A tryptophan on a loop, beside a stretch of β-strands with mixed hydrophobic and charged side chains, is the most distinctive residue of this site. It belongs to the CobW C-terminal domain of human zinc-regulated GTPase metalloprotein activator 1B, the target for a series of antibody Fv variants. Every structure and outcome here was predicted by computer, and none came from an assay.

Target: IVTITFEVPGNAKEEHLNMFIQNLLWEKNVRNKDNHCMEVIRLKGLVSIKDKSQQVIVQGVHELYDLEETPVSWKDDTERTNRLVLLGRNLDKDILKQLFIATV

Starting design: VH: EVQLVQSGAEVKKPGASVKVSCKASGYIFTFFEIHWVRQAPGQGLEWIGGIDLEDGETYYRRKFQGRVTMTADTSTSTVYMELSSLRSEDTAVYYCARIFRNLVTDLKQSFYWGQGTLVTVSS VL: DVQVTQSPSSLSASVGDRVTITCRSSQSLLNSFGNNGLSWYLHKPGKAPQLLIFDASQRASGVPDRFSGSGSGTDFTLTISSLQPEDFATYYCLQVLDPLLTFGQGTKVEIK

This is the structural model for those sequences.
């Protein structure tokens, strides 16, 4: 079991973000370089969603996940950065980061 | 919409116990902590403790250890705070609050509060 | 235990006044990520506490621009730049660095 963390600047498209999470948690079709399925046990994130001024939290445990818009605004004068923390087995940070970048 | 709805007012005698409930809705119950804060008449806000619903871990202010117990029922999305051996100074409004830990700052924040429950301890 | 102490315990002010409340911590509230674990709350009788400022200086959504927070380490300040009628309330700082959270004793802001 390993924990990986990465940060990605920009604004995620909500529908693409949902697909990213669902592929990890529901479809379980994301594989590492050794062609092993990545098993995500926990997912936590603070993300910027396109056209939302509020920070959005992402939480997932097994097949259950939620996106919650918080009452915290992103600051106008700073670059928005998404941060994700994943706990699981066979995780590949570079692959997961690339897949998340595709949502931005 | 995140909501925390607390049980109604209670009147108790010294030496009794009180159990206040906090029913959560609008979010996934086990993803957050629920903490309890009280205010006695003429006094400031006082943190009592909290429960992490992910693992069931509890945190109590030393003053309340031995008298307070926090539990949860995940099937009803409800947290309970039980305070025993009540004294007149335990008369207060008791609030539950949902705690959010920000991954970027690694700090806790509380944006959502219950409406409060008045507990009166009198002879 | 981390203790936080507010000053003053009360003050009288008029609408339009600039109000400054201080909070001092017994130990640094700066965490390893470079963020200060201090929040400011407004509380009125009969209502739940309202978060105004978190992380020492970040305004919660919906909180008017007249509220600002500053400070780092052990010394923190809440400023209300131009007091409005709805701002007469009791203000609390809360340390959130230690898992055992601690409120300041409160500052009551009263109409002069």
């Amino acid at each position: 079991i390993v924990t990986i963390t990465f940060e990605v600047p920009g604004n995620a498209k909500e529908e693409h973000l949902n697909m990213f999470i669902q592929n990890l948690l529901w479809e379980k079709n994301v594989r590492n370089k050794d062609n092993h399925c990545m098993e995500v046990i926990r997912l936590k994130g603070l993300v910027s969603i396109k056209d939302k001024s509020q920070q959005v939290i992402v939480q997932g445990v097994h097949e259950l996940y939620d996106l919650e818009e918080t009452p915290v605004s992103w600051k106008d004068d700073t670059e928005r950065t998404n941060r994700l923390v994943l706990l699981g087995r066979n995780l590949d940070k570079d692959i997961l980061k690339q897949l998340f970048i595709a949502t931005v | 919409e995140v909501q925390l709805v607390q049980s109604g007012a209670e009147v108790k005698k010294p030496g009794a116990s009180v159990k206040v409930s906090c029913k959560a809705s609008g979010y996934i119950f086990t993803f957050f902590e629920i903490h309890w804060v009280r205010q006695a008449p003429g006094q400031g806000l006082e943190w009592i403790g909290g429960i992490d619903l992910e693992d069931g871990e509890t945190y109590y202010r030393r003053k309340f250890q031995g008298r307070v117990t926090m539990t949860a029922d995940t099937s009803t999305s409800t947290v309970y705070m039980e305070l025993s051996s009540l004294r007149s100074e335990d008369t207060a409004v008791y609030y539950c609050a949902r705690i959010f830990r920000n991954l970027v700052t690694d700090l806790k924040q509380s944006f959502y509060w219950g409406q409060g429950t008045l507990v009166t301890v009198s002879s | 235990d981390v203790q936080v102490t507010q000053s003053p315990s009360s003050l009288s002010a008029s609408v339009g006044d600039r109000v400054t409340i201080t909070c001092r911590s017994s130990q640094s509230l700066l965490n390893s990520f470079g963020n200060n674990g201090l929040s400011w709350y407004l509380h009125k009788p009969g209502k739940a506490p309202q978060l105004l400022i978190f992380d020492a200086s970040q305004r919660a959504s919906g909180v008017p621009d007249r509220f600002s927070g500053s400070g780092s380490g052990t010394d923190f300040t809440l400023t209300i730049s131009s007091l409005q009628p709805e701002d007469f309330a009791t203000y609390y700082c809360l340390q959130v660095l230690d898992p055992l959270l601690t409120f300041g004793q409160g500052t009551k802001v009263e109409i002069k």

Numbering runs sequentially along each chain, not by an antibody scheme. Binder residues are marked VH or VL, and unmarked residues are the target's. Each variant was built on, and compared with, the best design so far, called the reference.

## Variant 1: CDR-H3 and CDR-L2

The VH V104L+Q109L + VL S61Y variant was predicted to bind far more strongly than the start. The starting design had no reliable placement on the target, so there were no old contacts to compare.

VH L104 nestled against L46, W74, T81 and R83, a patch where leucine's extra reach over valine plausibly helped. VL Y61 lay against Q54 and P71 and shared a backbone-to-backbone hydrogen bond with P71, while VH L109 only grazed V72. No single mutation could take the credit, and all three were carried forward.

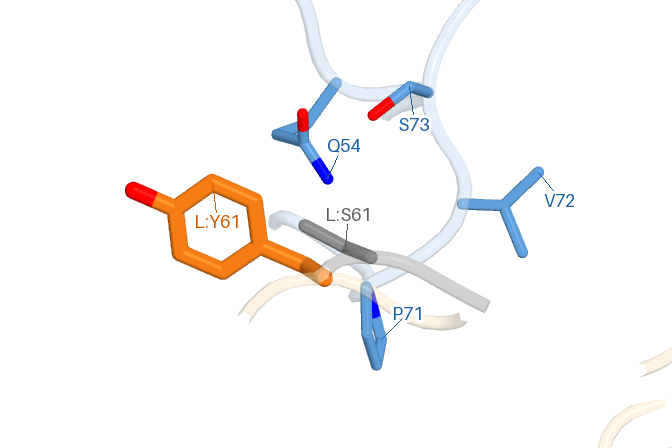
VL S61Y is shown near Q54, P71, V72 and S73, with the old side chain gray, the new one orange and target residues blue. In every panel, a dashed line is a polar contact in that particular model; some don't hold up in repeat predictions, and the text doesn't count them.

## Variant 2: three CDR-H3 positions

Here was the deal with VH F100I+L104P+F111Y: modelled binding was far worse. In the reference, VH F100 had rested on L46 and I57, VH L104 on the W74 patch, and VH F111 on P71 and V72. The variant could not be placed with confidence. Proline, short and restrictive to the backbone, was a reasonable suspect, but its effect was not isolated.

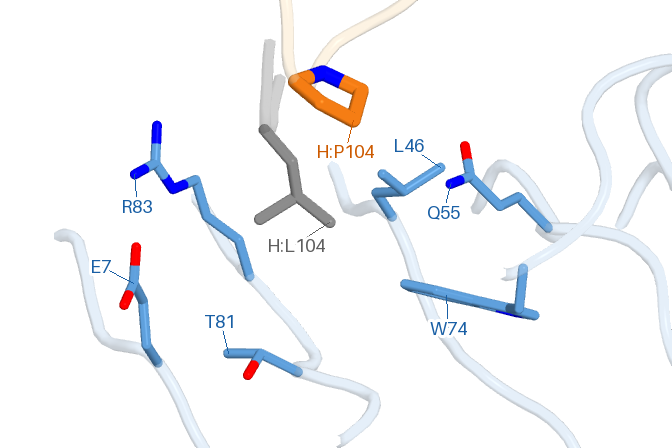
VH L104P is shown with target residues including L46, W74, T81 and R83.

## Variant 3: VH 28 and 30

According to the structural model, VH I28L+T30W decreased binding. VH L28 kept the isoleucine's contacts with Q59, Y65 and D66 but lost L64. VH W30 reached V61 and gave up the threonine's backbone hydrogen bond to R42.

VH F31 and VH E54 also stopped packing against R42, and VH F111 traded V72 for T70. The bulky indole may have unsettled the arrangement around R42, though either mutation could have contributed.

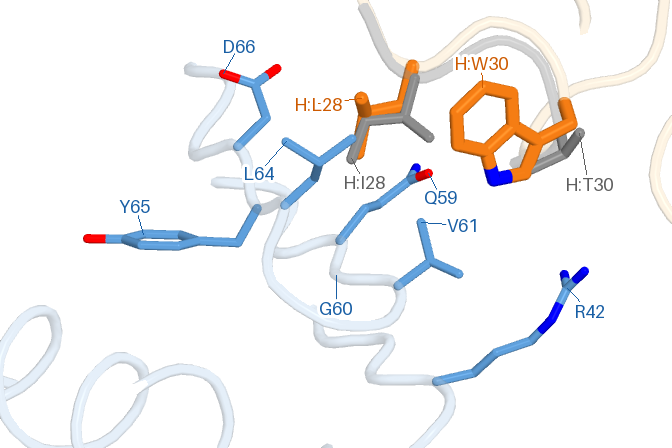
VH I28L+T30W is shown with target residues including R42, Q59, V61 and L64.

## Variant 4: VL 58

Next came VL Q58S, which made little difference to predicted binding. The CDR-L2 glutamine had only brushed K75, and serine made no lasting target contact. Elsewhere, VH I28 lost touch with D66. Both contacts appeared dispensable, and the reference stayed as it was.

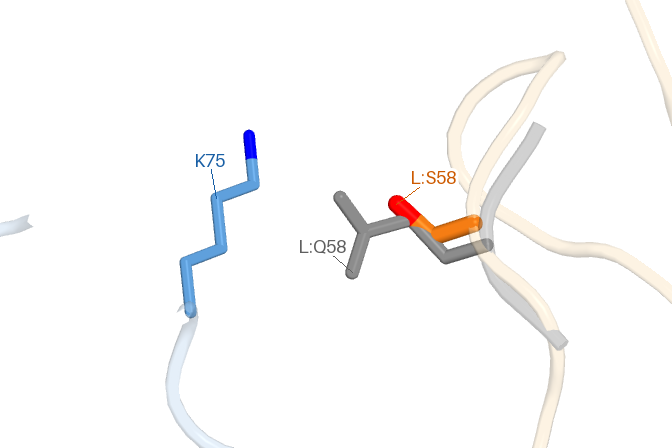
VL Q58S is shown beside target K75.

## Variant 5: VH 31

What VH F31L did, basically, was reduce predicted binding. The CDR-H1 phenylalanine had spread across R42, L43, K44, Q59, G60 and V61, whereas leucine reached only Q59 and V61. Its neighbours suffered too: VH I28 lost Q59, VH F32 lost I57, and VH T30 lost its backbone hydrogen bond to R42. Hydrophobicity alone seemed insufficient, as leucine gave up the ring's coverage and offered nothing in return.

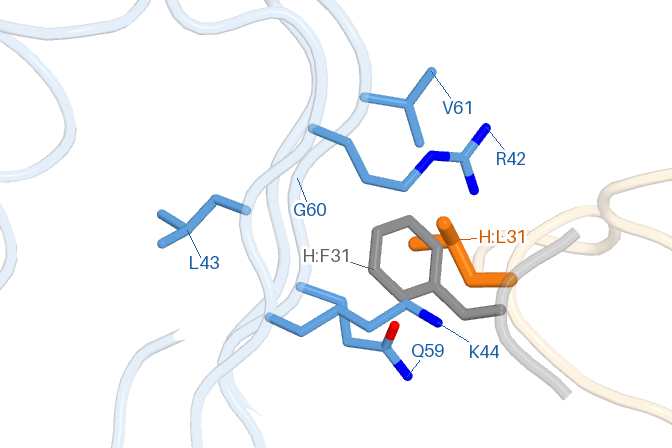
VH F31L is shown with target R42, L43, K44, Q59, G60 and V61.

## Variant 6: VH 104

For the VH L104N variant, computed binding was far weaker than that of the reference. Asparagine held on to L46 but lost W74, T81 and R83. It is close to leucine in size, so the likely problem was a polar amide on a surface better suited to hydrocarbon. Contacts shifted as far away as CDR-H1, where VH I28 lost Q59 and L64. As a lone mutation, this was direct evidence that the leucine mattered in the model.

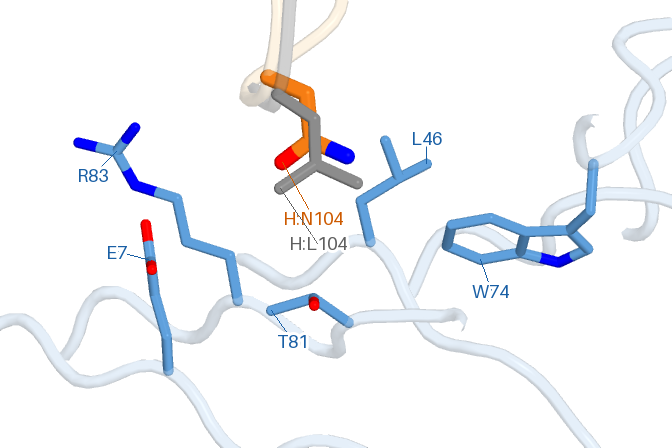
VH L104N is shown with target E7, L46, W74, T81 and R83.

## Variant 7: VH 98 and 109, VL 61

The story with VH R98S+L109Y + VL Y61S was much poorer predicted binding. No dependable complex emerged. Serine could not reproduce the salt bridge from VH R98 to E68, or supply the ring that VL Y61 had laid against Q54 and P71. VH Y109 added bulk where leucine had scarcely met V72. The first two losses offered a plausible explanation, but their shares were unknown.

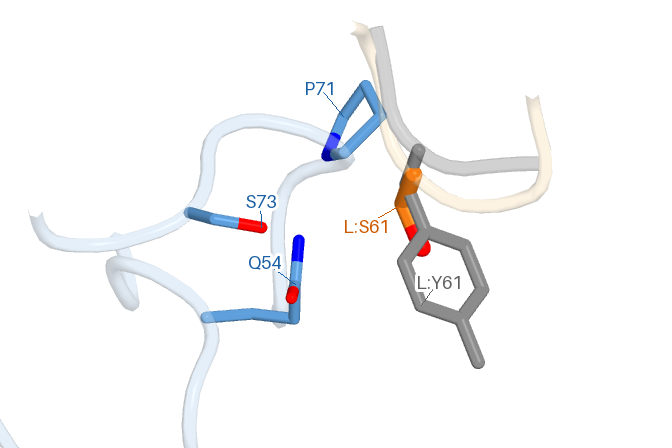
VL Y61S is shown with target Q54, P71 and S73.

## Variant 8: VH 31, 100 and 102

In the structural model, VH F31Q+F100V+N102I sharply decreased binding. Again the Fv had no convincing position. The mutations removed one ring from the surface around Q59 and another from L46 and I57, along with the VH N102 amide that had hydrogen-bonded to Q55. Losing all of these together was probably too much.

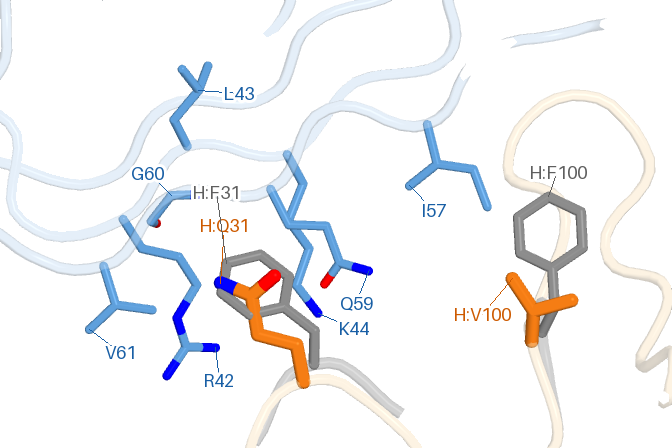
VH F31Q+F100V is shown with target residues including R42, I57, Q59 and V61.

## Variant 9: VH 99 and VL 61

Then there was VH I99G + VL Y61S, which hurt predicted binding. VL S61 kept both the packing and the backbone hydrogen bond with P71, so neither required tyrosine, but it lost Q54. Neither residue at VH 99 touched the target steadily, although glycine could have loosened CDR-H3. VH I28 also came away from Q59, L64 and Y65. The cost could not be assigned to one mutation.

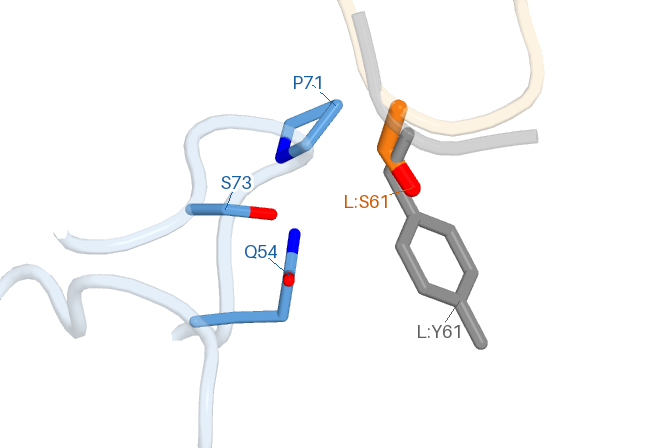
VL Y61S is shown beside Q54, P71 and S73 of the target.

## Variant 10: VH 31, 32 and 100

What VH F31E+F32T+F100Q did, basically, was leave predicted binding about where it was. VH E31 covered less surface than phenylalanine, but kept Q59 and V61 and formed a salt bridge with R42. VH T32 lost I57 and only skimmed Q59, while VH Q100 kept I57 but lost L46. R42 also lost its hydrogen bond with VH T30 and its packing with VH E54.

The new charge pair, unavailable to leucine or glutamine at VH 31, may have offset these losses. The three rings were evidently replaceable in this combination, but the variant was not carried forward.

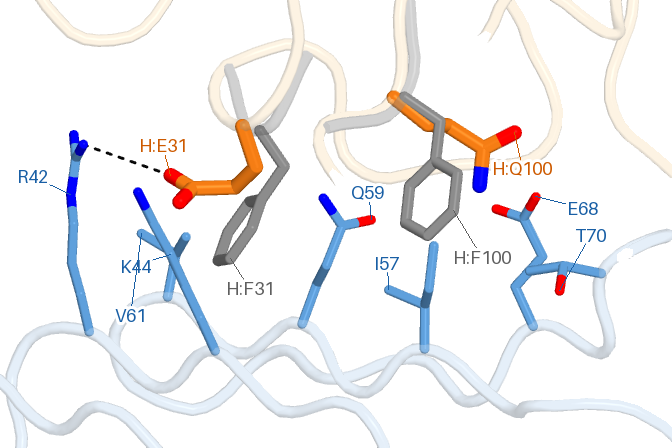
VH F31E+F100Q is shown with target residues including R42, I57, Q59 and V61.

## Variant 11: VH 103 and 104, VL 61

Binding of the VH L103I+L104E + VL Y61S variant was computed to be far weaker than the reference's. VH I103 retained K44, G45 and L46 and added R83. VL S61 stayed on P71 and replaced packing against Q54 with hydrogen bonds to Q54, S73 and the P71 backbone. VH E104, however, kept only L46, just as asparagine had. That parallel suggested that abandoning the W74 patch outweighed the new contacts, although CDR-H1 contacts were also reshuffled.

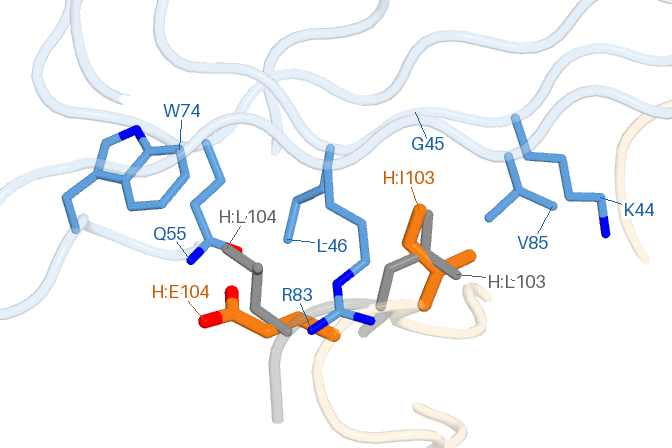
VH L103I+L104E is shown with target residues including K44, G45, L46, W74 and R83.

## Variant 12: VH 111

Here was the deal with VH F111Y: it was predicted to bind better. The ring stayed on P71 and exchanged V72 for T70, and the tyrosine hydrogen-bonded to E68. VH I28 also picked up V61. A hydroxyl seemed to suit a position between a proline and a carboxylate. This became the reference, which suggested that the same mutation had not been the trouble in variant 2.

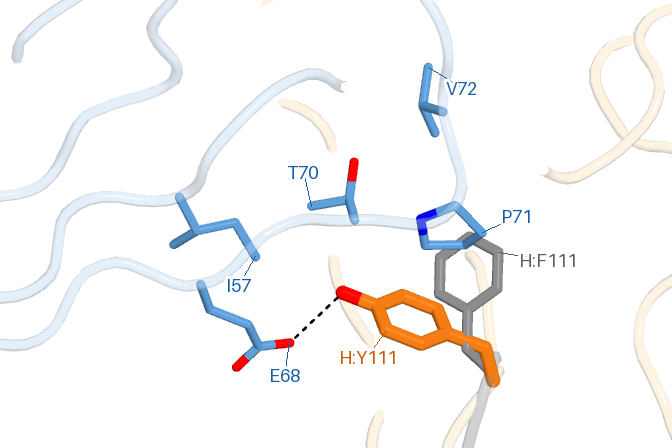
VH F111Y is shown with target I57, E68, T70, P71 and V72.

## Variant 13: VH 101 and VL 60

According to the model, VH R101E + VL A60I increased binding. VL A60 had hardly reached P71, whereas the larger isoleucine settled against its nonpolar ring. VH 101 made no persistent target contact before or after, so the contacts did not explain any effect of the charge reversal.

Meanwhile VH F31 gained a backbone hydrogen bond to Q59, and VH I28 lost Q59, V61 and Y65. Better packing against P71 was a plausible but untested cause of the gain. Both mutations were kept.

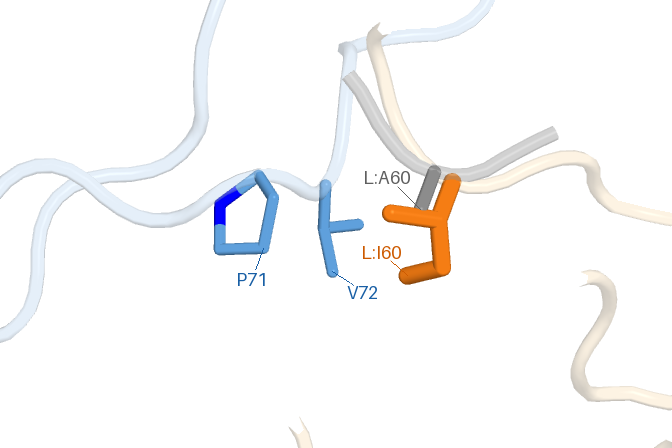
VL A60I is shown with target P71 and V72.

## Variant 14: VH 28 and 31, VL 54

As for VH I28D+F31L + VL F54W, it hurt modelled binding. VH D28 swapped faint contacts with L64, Y65 and D66 for an equally faint one with V61. VH L31 touched R42 and Q59 but lost G60, V61, D66 and the backbone hydrogen bond. In the framework, VL W54 sat on V72 as phenylalanine had.

Elsewhere, gains by VH L103 and VL Q58 came with VH F100 losing L46 and T70. Given variant 5, VH F31L was the likeliest cause, and the reference stood.

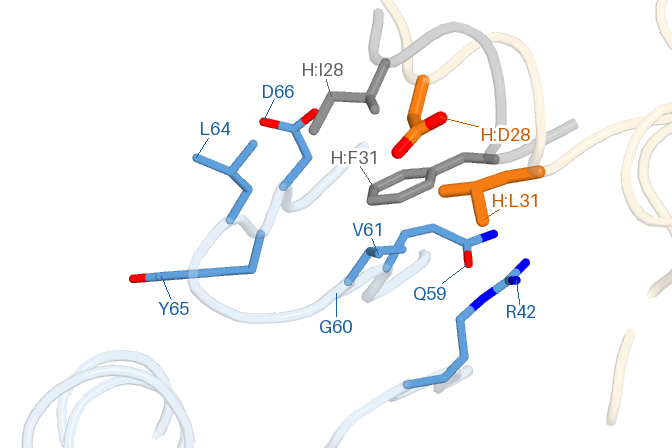
VH I28D+F31L is shown with target residues including R42, Q59, V61 and D66.

## The best design and what the target favors

The best design was variant 13, carrying VH R101E+V104L+Q109L+F111Y + VL A60I+S61Y. It was predicted to bind far better than the start, with a confidently modelled interface.

Final design: VH: EVQLVQSGAEVKKPGASVKVSCKASGYIFTFFEIHWVRQAPGQGLEWIGGIDLEDGETYYRRKFQGRVTMTADTSTSTVYMELSSLRSEDTAVYYCARIFENLLTDLKLSYYWGQGTLVTVSS VL: DVQVTQSPSSLSASVGDRVTITCRSSQSLLNSFGNNGLSWYLHKPGKAPQLLIFDASQRIYGVPDRFSGSGSGTDFTLTISSLQPEDFATYYCLQVLDPLLTFGQGTKVEIK

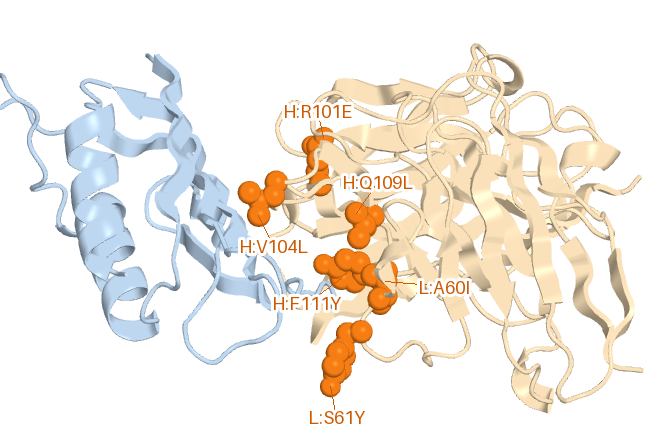
The final complex is shown with the target pale blue, the binder pale orange and the side chains that differ from the start as orange spheres.

The clearest preference in the predictions was for leucine at VH 104, against L46, W74, T81 and R83. Nearby, VH L103 covered K44 and G45, and VH F100 covered L46, I57 and T70. Around P71, the favored set was tyrosine at VH 111 and VL 61 with isoleucine at VL 60, although the VH Y111 hydrogen bond to E68 was not among the final contacts. Polar partners completed the interface: VH E54 paired with R42, VH R98 with E68, and VH N102 with Q55.

At VH 31, the predictions favored phenylalanine over leucine, while glutamate bridging to R42 was tolerated in one combination. They argued most strongly against polar or charged side chains at VH 104. Proline there, serine at VH 98 or VL 61, and tryptophan at VH 30 also looked worth avoiding, though each was tested only alongside other mutations.